# A nanobody interface on a bacterial PD-(D/E)XK nuclease domain-containing protein

The surface covered by the nanobody was a set of β-strands bearing aromatic and aliphatic side chains, bordered by an N-terminal loop and a helix. It belonged to the target, a bacterial PD-(D/E)XK nuclease domain-containing protein. All structures and binding outcomes described here were computed, not measured.

Target sequence: MDVKAEELTNLGRSDLVIDFDERIYLFEIKVDKSAIDAINQIKEKKYYEKYKGKEIYIIGINIDSEKRNIDDYIIEKI

Starting nanobody sequence: DVQLQASGGGSVQAGGSLRLSCVASQNLSGMAAVGWYRQVPGSQRERVALIIVILIDYAGSVEGRFTISRDNAKNSIYLQMNNLKPEDSAVYYCRASNTRDYWGQGTQVTVSS

The predicted pose of the binder on its target:
């Protein structure tokens, strides 16, 4: 399944959890901010705590609204 | 450790097509993100296409013309480039990421008018 990040933000969605290939991928998406801001929010809110016991990756994404594409991303393992 | 080997570049006339390939030495399936970037001398490296798990992103200038794909069984990342324009001329670099980033050595694409 292919999902464009811009489409998620257009639908008002800034977060997404994907269970894929025995891993949890937890996304936070910012617009015109930074991927590090997204990562920091995930860590501050600890969105991943309910998935304890699984292999968890958190992914912060920033979208550049003028270019309408991903500016940067950061992947961390919890 | 993972090495990425990019290939498939070359010279083509405007309107033509090329398919770039990037072969990982191992374990592409462990990479949450794969992508293609391009760079013209004197400019910053530009994001062309990304797959981040299920998310796909294209630069606006290539949307509708380029298609990124990955084949984990073959440890390969592809970029199908159609309707090429002189502005697409650049060195194209593949990237694969988990908690570390890995970059290919680049492959030159030259589009003549």

Residues are numbered sequentially along each chain, not by an antibody scheme. Initially, the binder's second complementarity-determining region (CDR2) lay across target Ile18, Tyr25, Phe27 and Ile59 and made backbone hydrogen bonds with target Val3, while all three CDRs touched target Tyr73. A script chose the changes, and each variant was built on and compared with the reference, the best design up to that point.

## The strand surface around target Phe27 and Tyr73

Changing leucine 55 to isoleucine, serine 97 to glutamine and arginine 100 to glycine was predicted to be harmful. Binder Leu55 had rested on target Val3, Leu8 and Phe27, binder Ser97 had hydrogen-bonded to target Tyr73, and binder Arg100 had no consistent partner. The variant could not be placed reliably, leaving the cause unresolved.

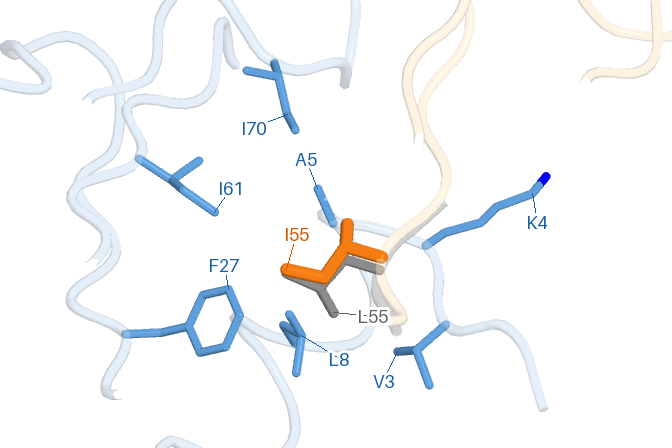
Leucine 55 to isoleucine near target Val3, Leu8 and Phe27, with the old side chain gray, the new one orange and target residues blue. Here and below, any dashes link polar atoms that lie close in one sampled model; the text follows the consensus of the predictions, so the two can differ.

A variant combining alanine 33 to phenylalanine, isoleucine 52 to glutamate, valine 53 to leucine and isoleucine 56 to lysine was predicted to bind far worse. Its position was uncertain. Binder Ile52 had lain against target Ile59 and Tyr73, where burying a carboxylate would probably be costly.

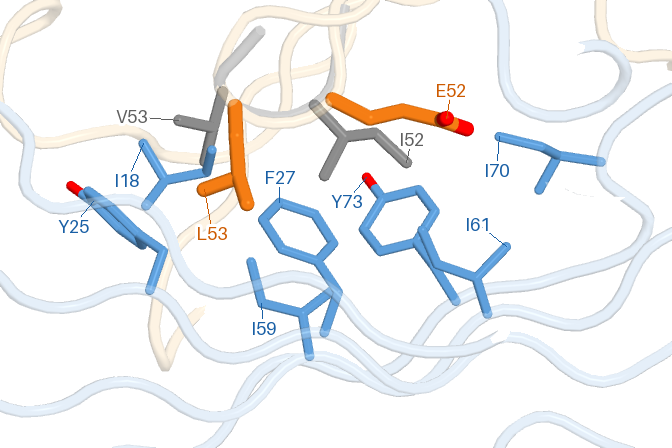
Isoleucine 52 to glutamate and valine 53 to leucine, overlaid on the reference pose near target Phe27 and Ile59.

Alanine 33 to histidine, valine 53 to leucine, isoleucine 56 to arginine and aspartate 57 to tryptophan were together predicted to be strongly deleterious. No dependable arrangement emerged. Every replacement added bulk, and tryptophan probably could not reproduce the hydrogen bond between binder Asp57 and the backbone of target Ile70.

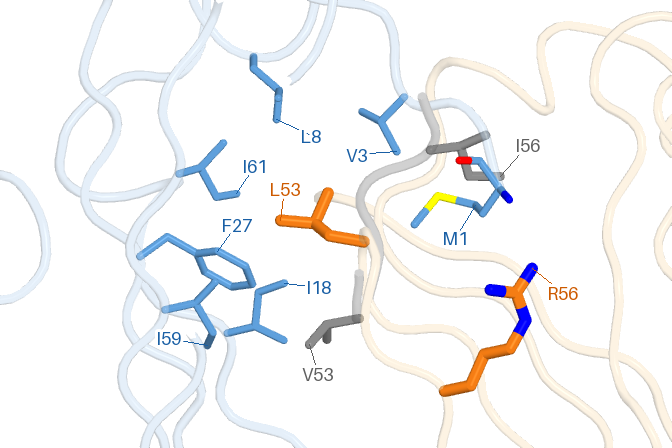
Valine 53 to leucine and isoleucine 56 to arginine near target Val3 and Phe27.

With serine 29 to glycine, alanine 33 to lysine, leucine 50 to arginine and asparagine 98 to arginine, the nanobody was predicted to bind much worse. Binder Ala33 and Leu50 had both contacted target Tyr73. Long, charged replacements may have crowded that ring, although the modelled complex was too uncertain to show it.

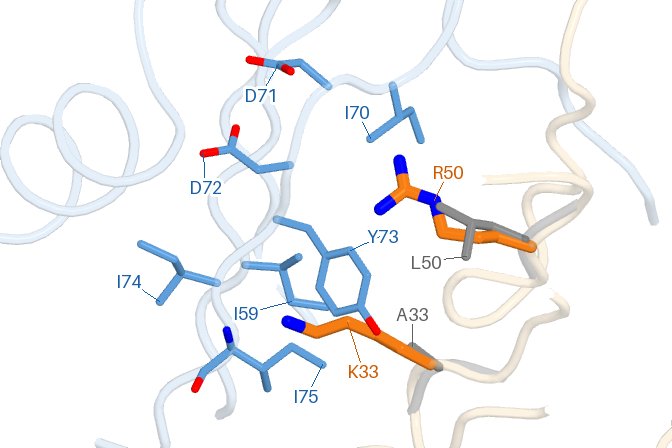
Alanine 33 to lysine and leucine 50 to arginine, overlaid on the reference pose near target Tyr73.

The combination of valine 53 to leucine, arginine 95 to serine and serine 97 to leucine was predicted to be neutral, and was not kept. The binder sat differently: its residue 53 moved from target Tyr25 and Phe27 to Ile61, Tyr73 and Ile75, while its residues 95 and 97 left target Tyr73 for the N-terminus. A similar outcome thus concealed a different interface.

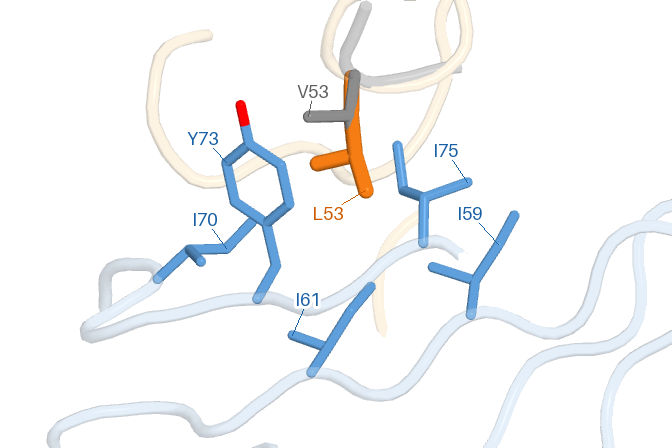
Valine 53 to leucine near target Ile61, Tyr73 and Ile75, with the reference binder overlaid on the new pose.

Changing glycine 30 to asparagine, alanine 32 to tyrosine, leucine 50 to proline and aspartate 57 to proline was predicted to be very harmful. The binder had no well-defined placement. The prolines may have distorted its backbone where Leu50 and Asp57 had met target Tyr73 and Ile70, respectively.

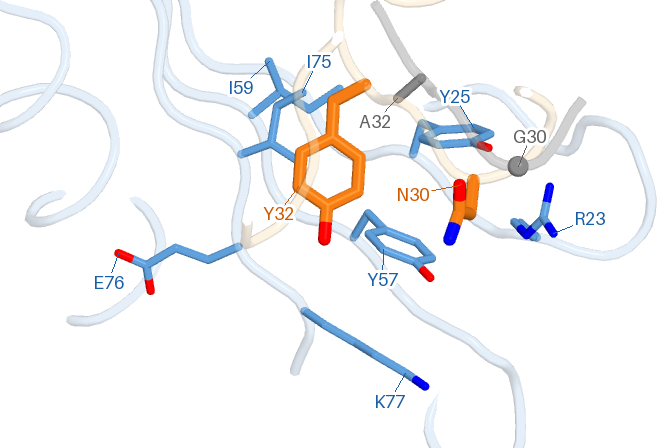
Alanine 32 to tyrosine and glycine 30 to asparagine, overlaid on the reference pose near target Arg23 and Tyr25.

On its own, leucine 55 to glycine was predicted to be harmless, leaving the reference unchanged. Packing against target Leu8 and Phe27 disappeared, but binder Ile52 reached target Ile61 and binder Arg47 reached target Asn69, perhaps compensating.

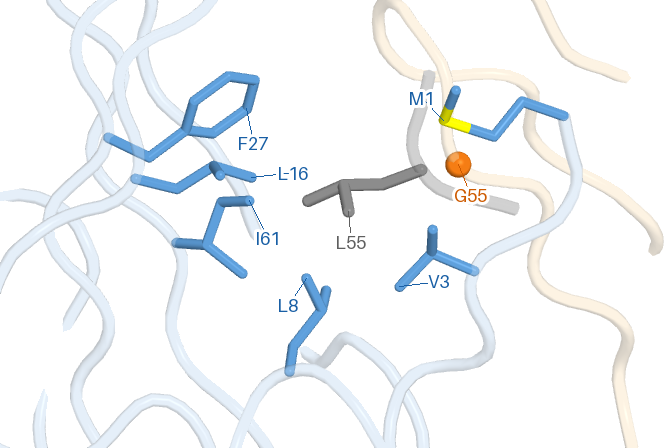
Leucine 55 to glycine near target Val3, Leu8 and Phe27.

The single change of serine 97 to asparagine was predicted to be beneficial, and this variant became the reference. Both residues hydrogen-bonded to and lay against target Tyr73, while binder Arg95 stopped packing on that ring. The amide may have offered better geometry, but the contacts did not explain the gain.

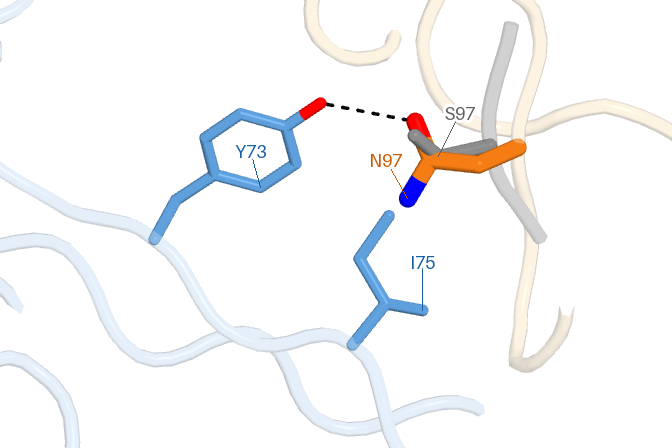
Serine 97 to asparagine near target Tyr73 and Ile75.

## CDR2, its neighbours and the target's N-terminal segment

A variant carrying valine 53 to isoleucine, isoleucine 56 to glutamate and arginine 95 to phenylalanine was predicted to bind worse. Binder residue 53 kept its partners, but the new glutamate approached the like charge of target Asp2. Binder residues 95 and 97 also lost their hydrogen bonds to target Tyr73, so either effect could have contributed.

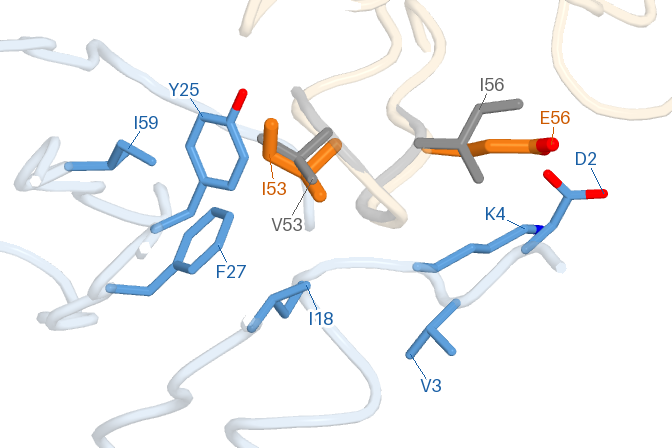
Valine 53 to isoleucine and isoleucine 56 to glutamate near target Asp2, Tyr25 and Phe27.

Methionine 31 to phenylalanine, isoleucine 54 to leucine, asparagine 97 to threonine and asparagine 98 to threonine were jointly predicted to be deleterious. Binder Thr97 preserved the hydrogen bond to target Tyr73. However, the binder shifted and its residue 54 lost the backbone bond to target Val3, a plausible source of the penalty.

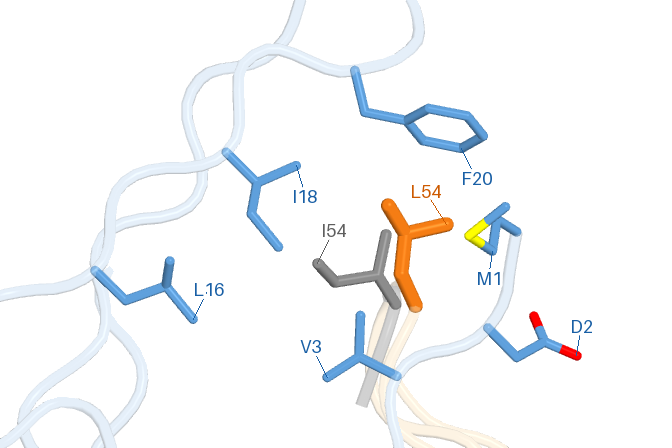
Isoleucine 54 to leucine near target Val3, Leu16 and Ile18.

Changing glycine 30 to glutamine, alanine 33 to glycine, leucine 55 to phenylalanine and aspartate 57 to glycine was predicted to be harmful. Binder Gly57 no longer held target Asn69 and Ile70, and the backbone bonds to target Val3 vanished. The larger binder Phe55, now touching target Leu11, may have displaced the loop.

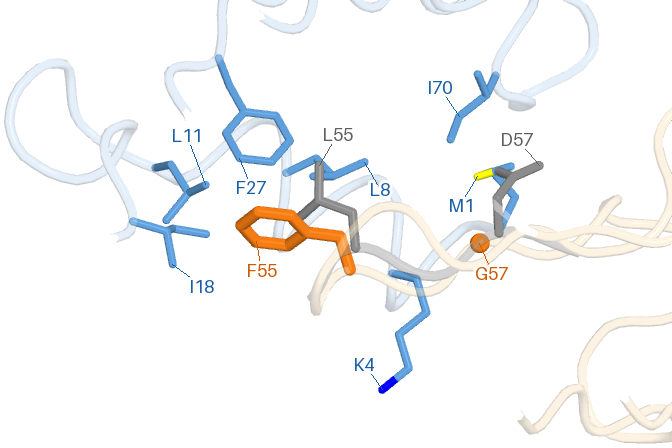
Leucine 55 to phenylalanine and aspartate 57 to glycine near target Leu8, Leu11 and Ile70.

With isoleucines 52, 54 and 56 each changed to leucine, the nanobody was predicted to bind far better, and it became the reference. Binder Leu52 retained target Phe27, Ile59 and Tyr73 and added Ile61 and Ile75, while binder Thr99 gained target Lys77. The other new leucines lost some packing but kept their backbone bonds to target Val3. Leucine branches farther from the backbone than isoleucine and may have fitted better at position 52, although that change was not isolated.

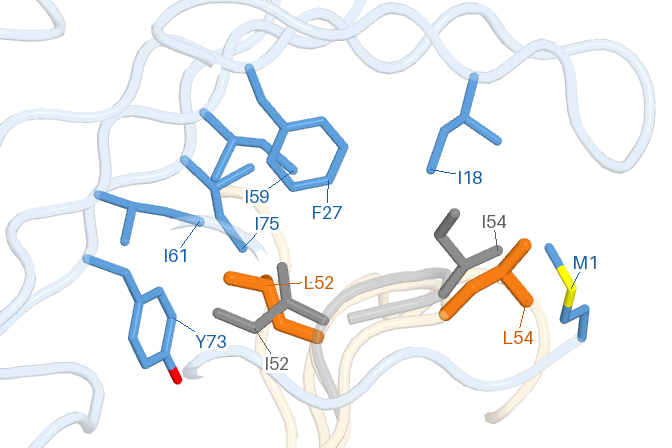
Isoleucines 52 and 54 to leucine near target Ile18, Ile61, Tyr73 and Ile75.

Glycine 30 to aspartate, alanine 32 to proline, leucine 55 to isoleucine and leucine 56 to threonine were together predicted to be helpful, and were carried into the reference. In the binder's CDR1, marginal contacts gave way to a salt bridge from Asp30 to target Arg23 and packing of Pro32 against target Tyr25, Tyr57 and Ile75. Binder Ile55 exchanged target Val3 for Ala5, to which binder Thr56 added a backbone hydrogen bond. Any of these could have contributed.

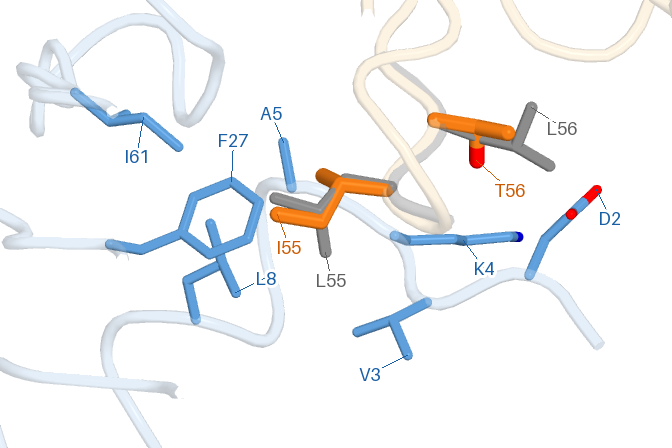
Leucine 55 to isoleucine and leucine 56 to threonine near target Val3, Ala5 and Leu8.

A variant combining proline 32 to tryptophan, leucine 54 to asparagine and isoleucine 55 to tryptophan was predicted to bind much worse. It could not be positioned with confidence. The indoles may have been too large for the sites beside target Tyr25 and Phe27 that proline and isoleucine had occupied.

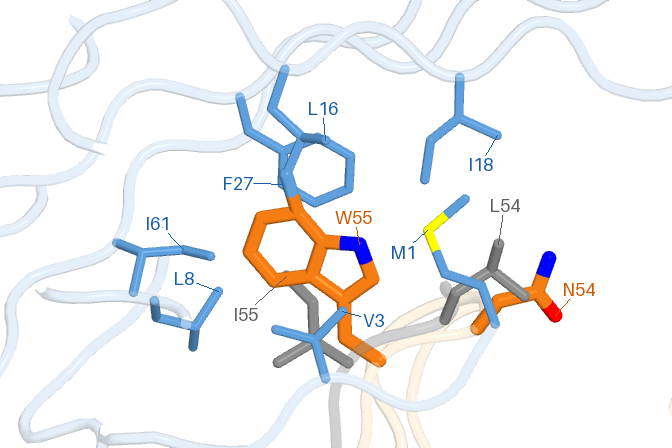
Isoleucine 55 to tryptophan and leucine 54 to asparagine near target Leu8, Ile18 and Phe27.

Changing leucines 52 and 54 to isoleucine and asparagine 97 to glutamine was predicted to be deleterious. Binder Gln97 still hydrogen-bonded to target Tyr73, but binder Ala33 left that ring and binder residue 52 lost target Ile61 and Ile75. This supported, without proving, a preference for leucine at 52.

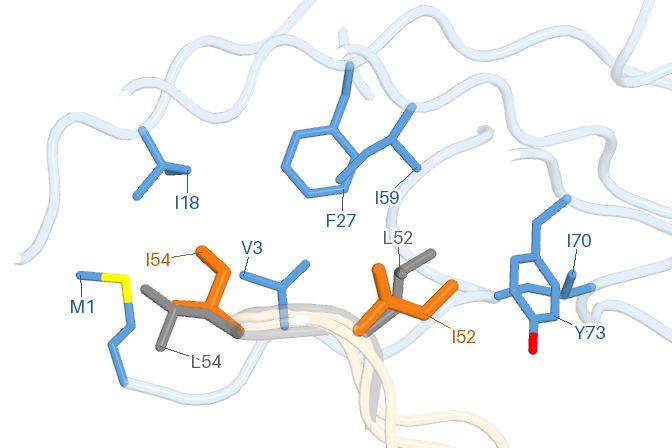
Leucines 52 and 54 to isoleucine near target Ile18, Phe27, Ile59 and Tyr73.

Taken alone, leucine 54 to asparagine was predicted to be neutral, and was not retained. Asparagine kept the backbone bond to target Val3 and the contact with Ile18, and added a hydrogen bond to the target's Met1 backbone. That may have offset packing lost by binder Leu52 and Thr56. The result also pointed to the tryptophans as the likelier problem in the earlier asparagine 54 variant.

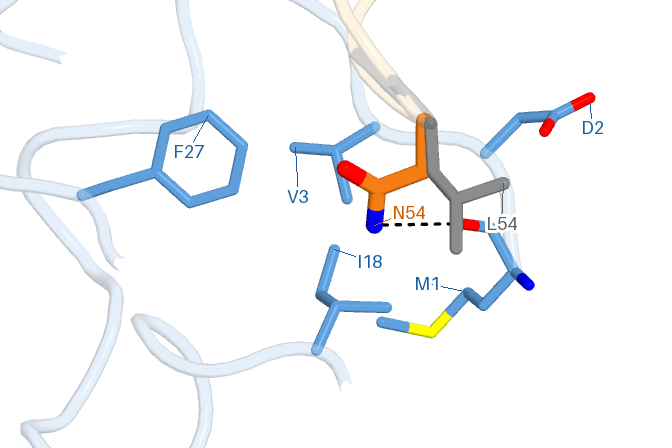
Leucine 54 to asparagine near target Met1, Val3 and Ile18.

## The CDR2 and CDR3 contacts

Aspartate 57 to glutamate, tyrosine 58 to isoleucine, arginine 95 to glycine and asparagine 98 to glutamine were collectively predicted to be very harmful. The binder adopted another orientation, with its residue 57 leaving target Ala5, Asn69 and Ile70 for Phe20, Arg23 and Tyr25. A new salt bridge to target Arg23 apparently did not make up for the lost hydrogen bonds to target Ile70 and Tyr73.

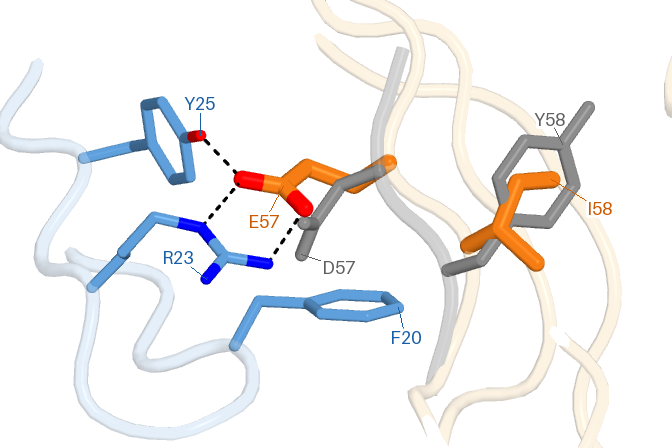
Aspartate 57 to glutamate and tyrosine 58 to isoleucine near target Phe20, Arg23 and Tyr25, with the reference binder overlaid on the new pose.

With leucine 54 to isoleucine, threonine 56 to isoleucine, asparagine 97 to serine and arginine 100 to glycine, the nanobody was predicted to bind far worse. The CDR2 backbone bonds survived, but binder residues 95 and 97 no longer hydrogen-bonded to target Tyr73. Serine had made that bond in the starting design, so its loss probably depended on the surrounding sequence.

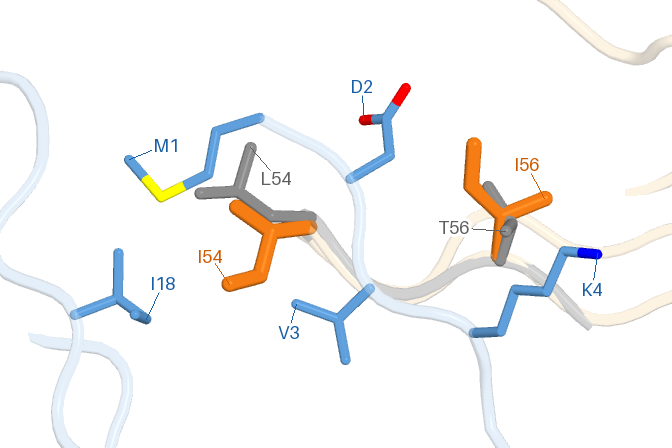
Leucine 54 and threonine 56 to isoleucine near target Asp2, Val3 and Ile18.

Changing leucine 52 to methionine, isoleucine 55 to lysine and threonine 99 to valine was predicted to be strongly deleterious. Binder Val99 kept the existing contacts, whereas binder Met52 lost target Ile61. Binder Lys55 left target Ala5, Leu8 and Phe27 for Leu11, and binder Leu54 parted from target Val3 and Ile18. A charge poorly suited to this nonpolar site may have pulled the loop away.

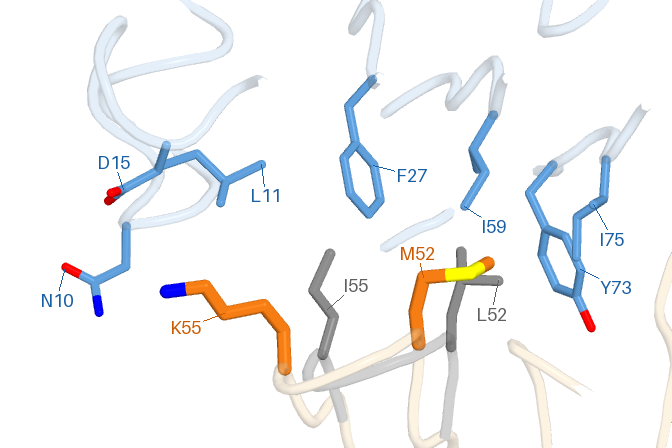
Leucine 52 to methionine and isoleucine 55 to lysine near target Leu11, Phe27 and Tyr73.

## The interface as a whole

The best design overall was the variant that introduced Asp30, Pro32, Ile55 and Thr56 into a binder already carrying Leu52, Leu54 and Asn97. It was predicted to bind far better than the starting nanobody, with a confidently modelled interface.

Final nanobody sequence: DVQLQASGGGSVQAGGSLRLSCVASQNLSDMPAVGWYRQVPGSQRERVALILVLITDYAGSVEGRFTISRDNAKNSIYLQMNNLKPEDSAVYYCRANNTRDYWGQGTQVTVSS

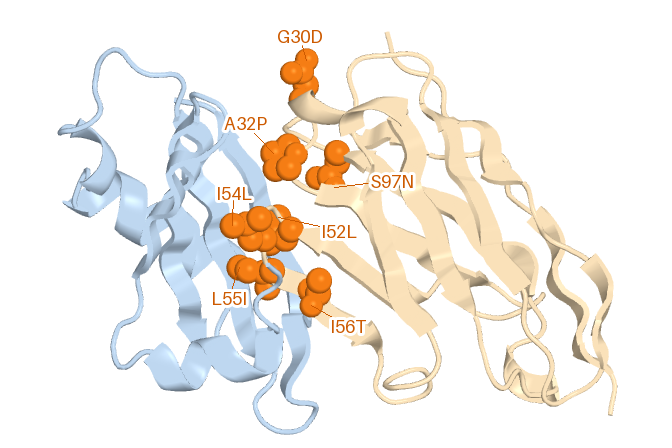
The final complex, with the target pale blue, the binder pale orange and side chains differing from the start shown as orange spheres.

The predictions favored a binder with an aliphatic CDR2 centre: Leu52 spanning target Phe27, Ile59, Ile61, Tyr73 and Ile75, accompanied by binder Val53 and Ile55. Backbone pairing with the target's N-terminal segment appeared important at binder positions 54 and 56, with position 54 accepting leucine or asparagine. Position 55 tolerated glycine in the starting design, but variants with aromatic or charged residues there fared worse.

Around this centre, the favored binder held target Tyr73 with nonpolar Ala33 and Leu50 and hydrogen-bonding Arg95 and Asn97, the last being the only gain traced to a single change. Its Asp57 engaged the target's Ile70 backbone, its Asp30 paired with target Arg23, and its compact Pro32 met target Tyr25 and Tyr57. Although the evidence came mostly from combined changes, the predictions argued against charges on the hydrophobic surface, an acidic residue beside target Asp2, bulky side chains at binder positions 32 and 33, and prolines at the ends of CDR2.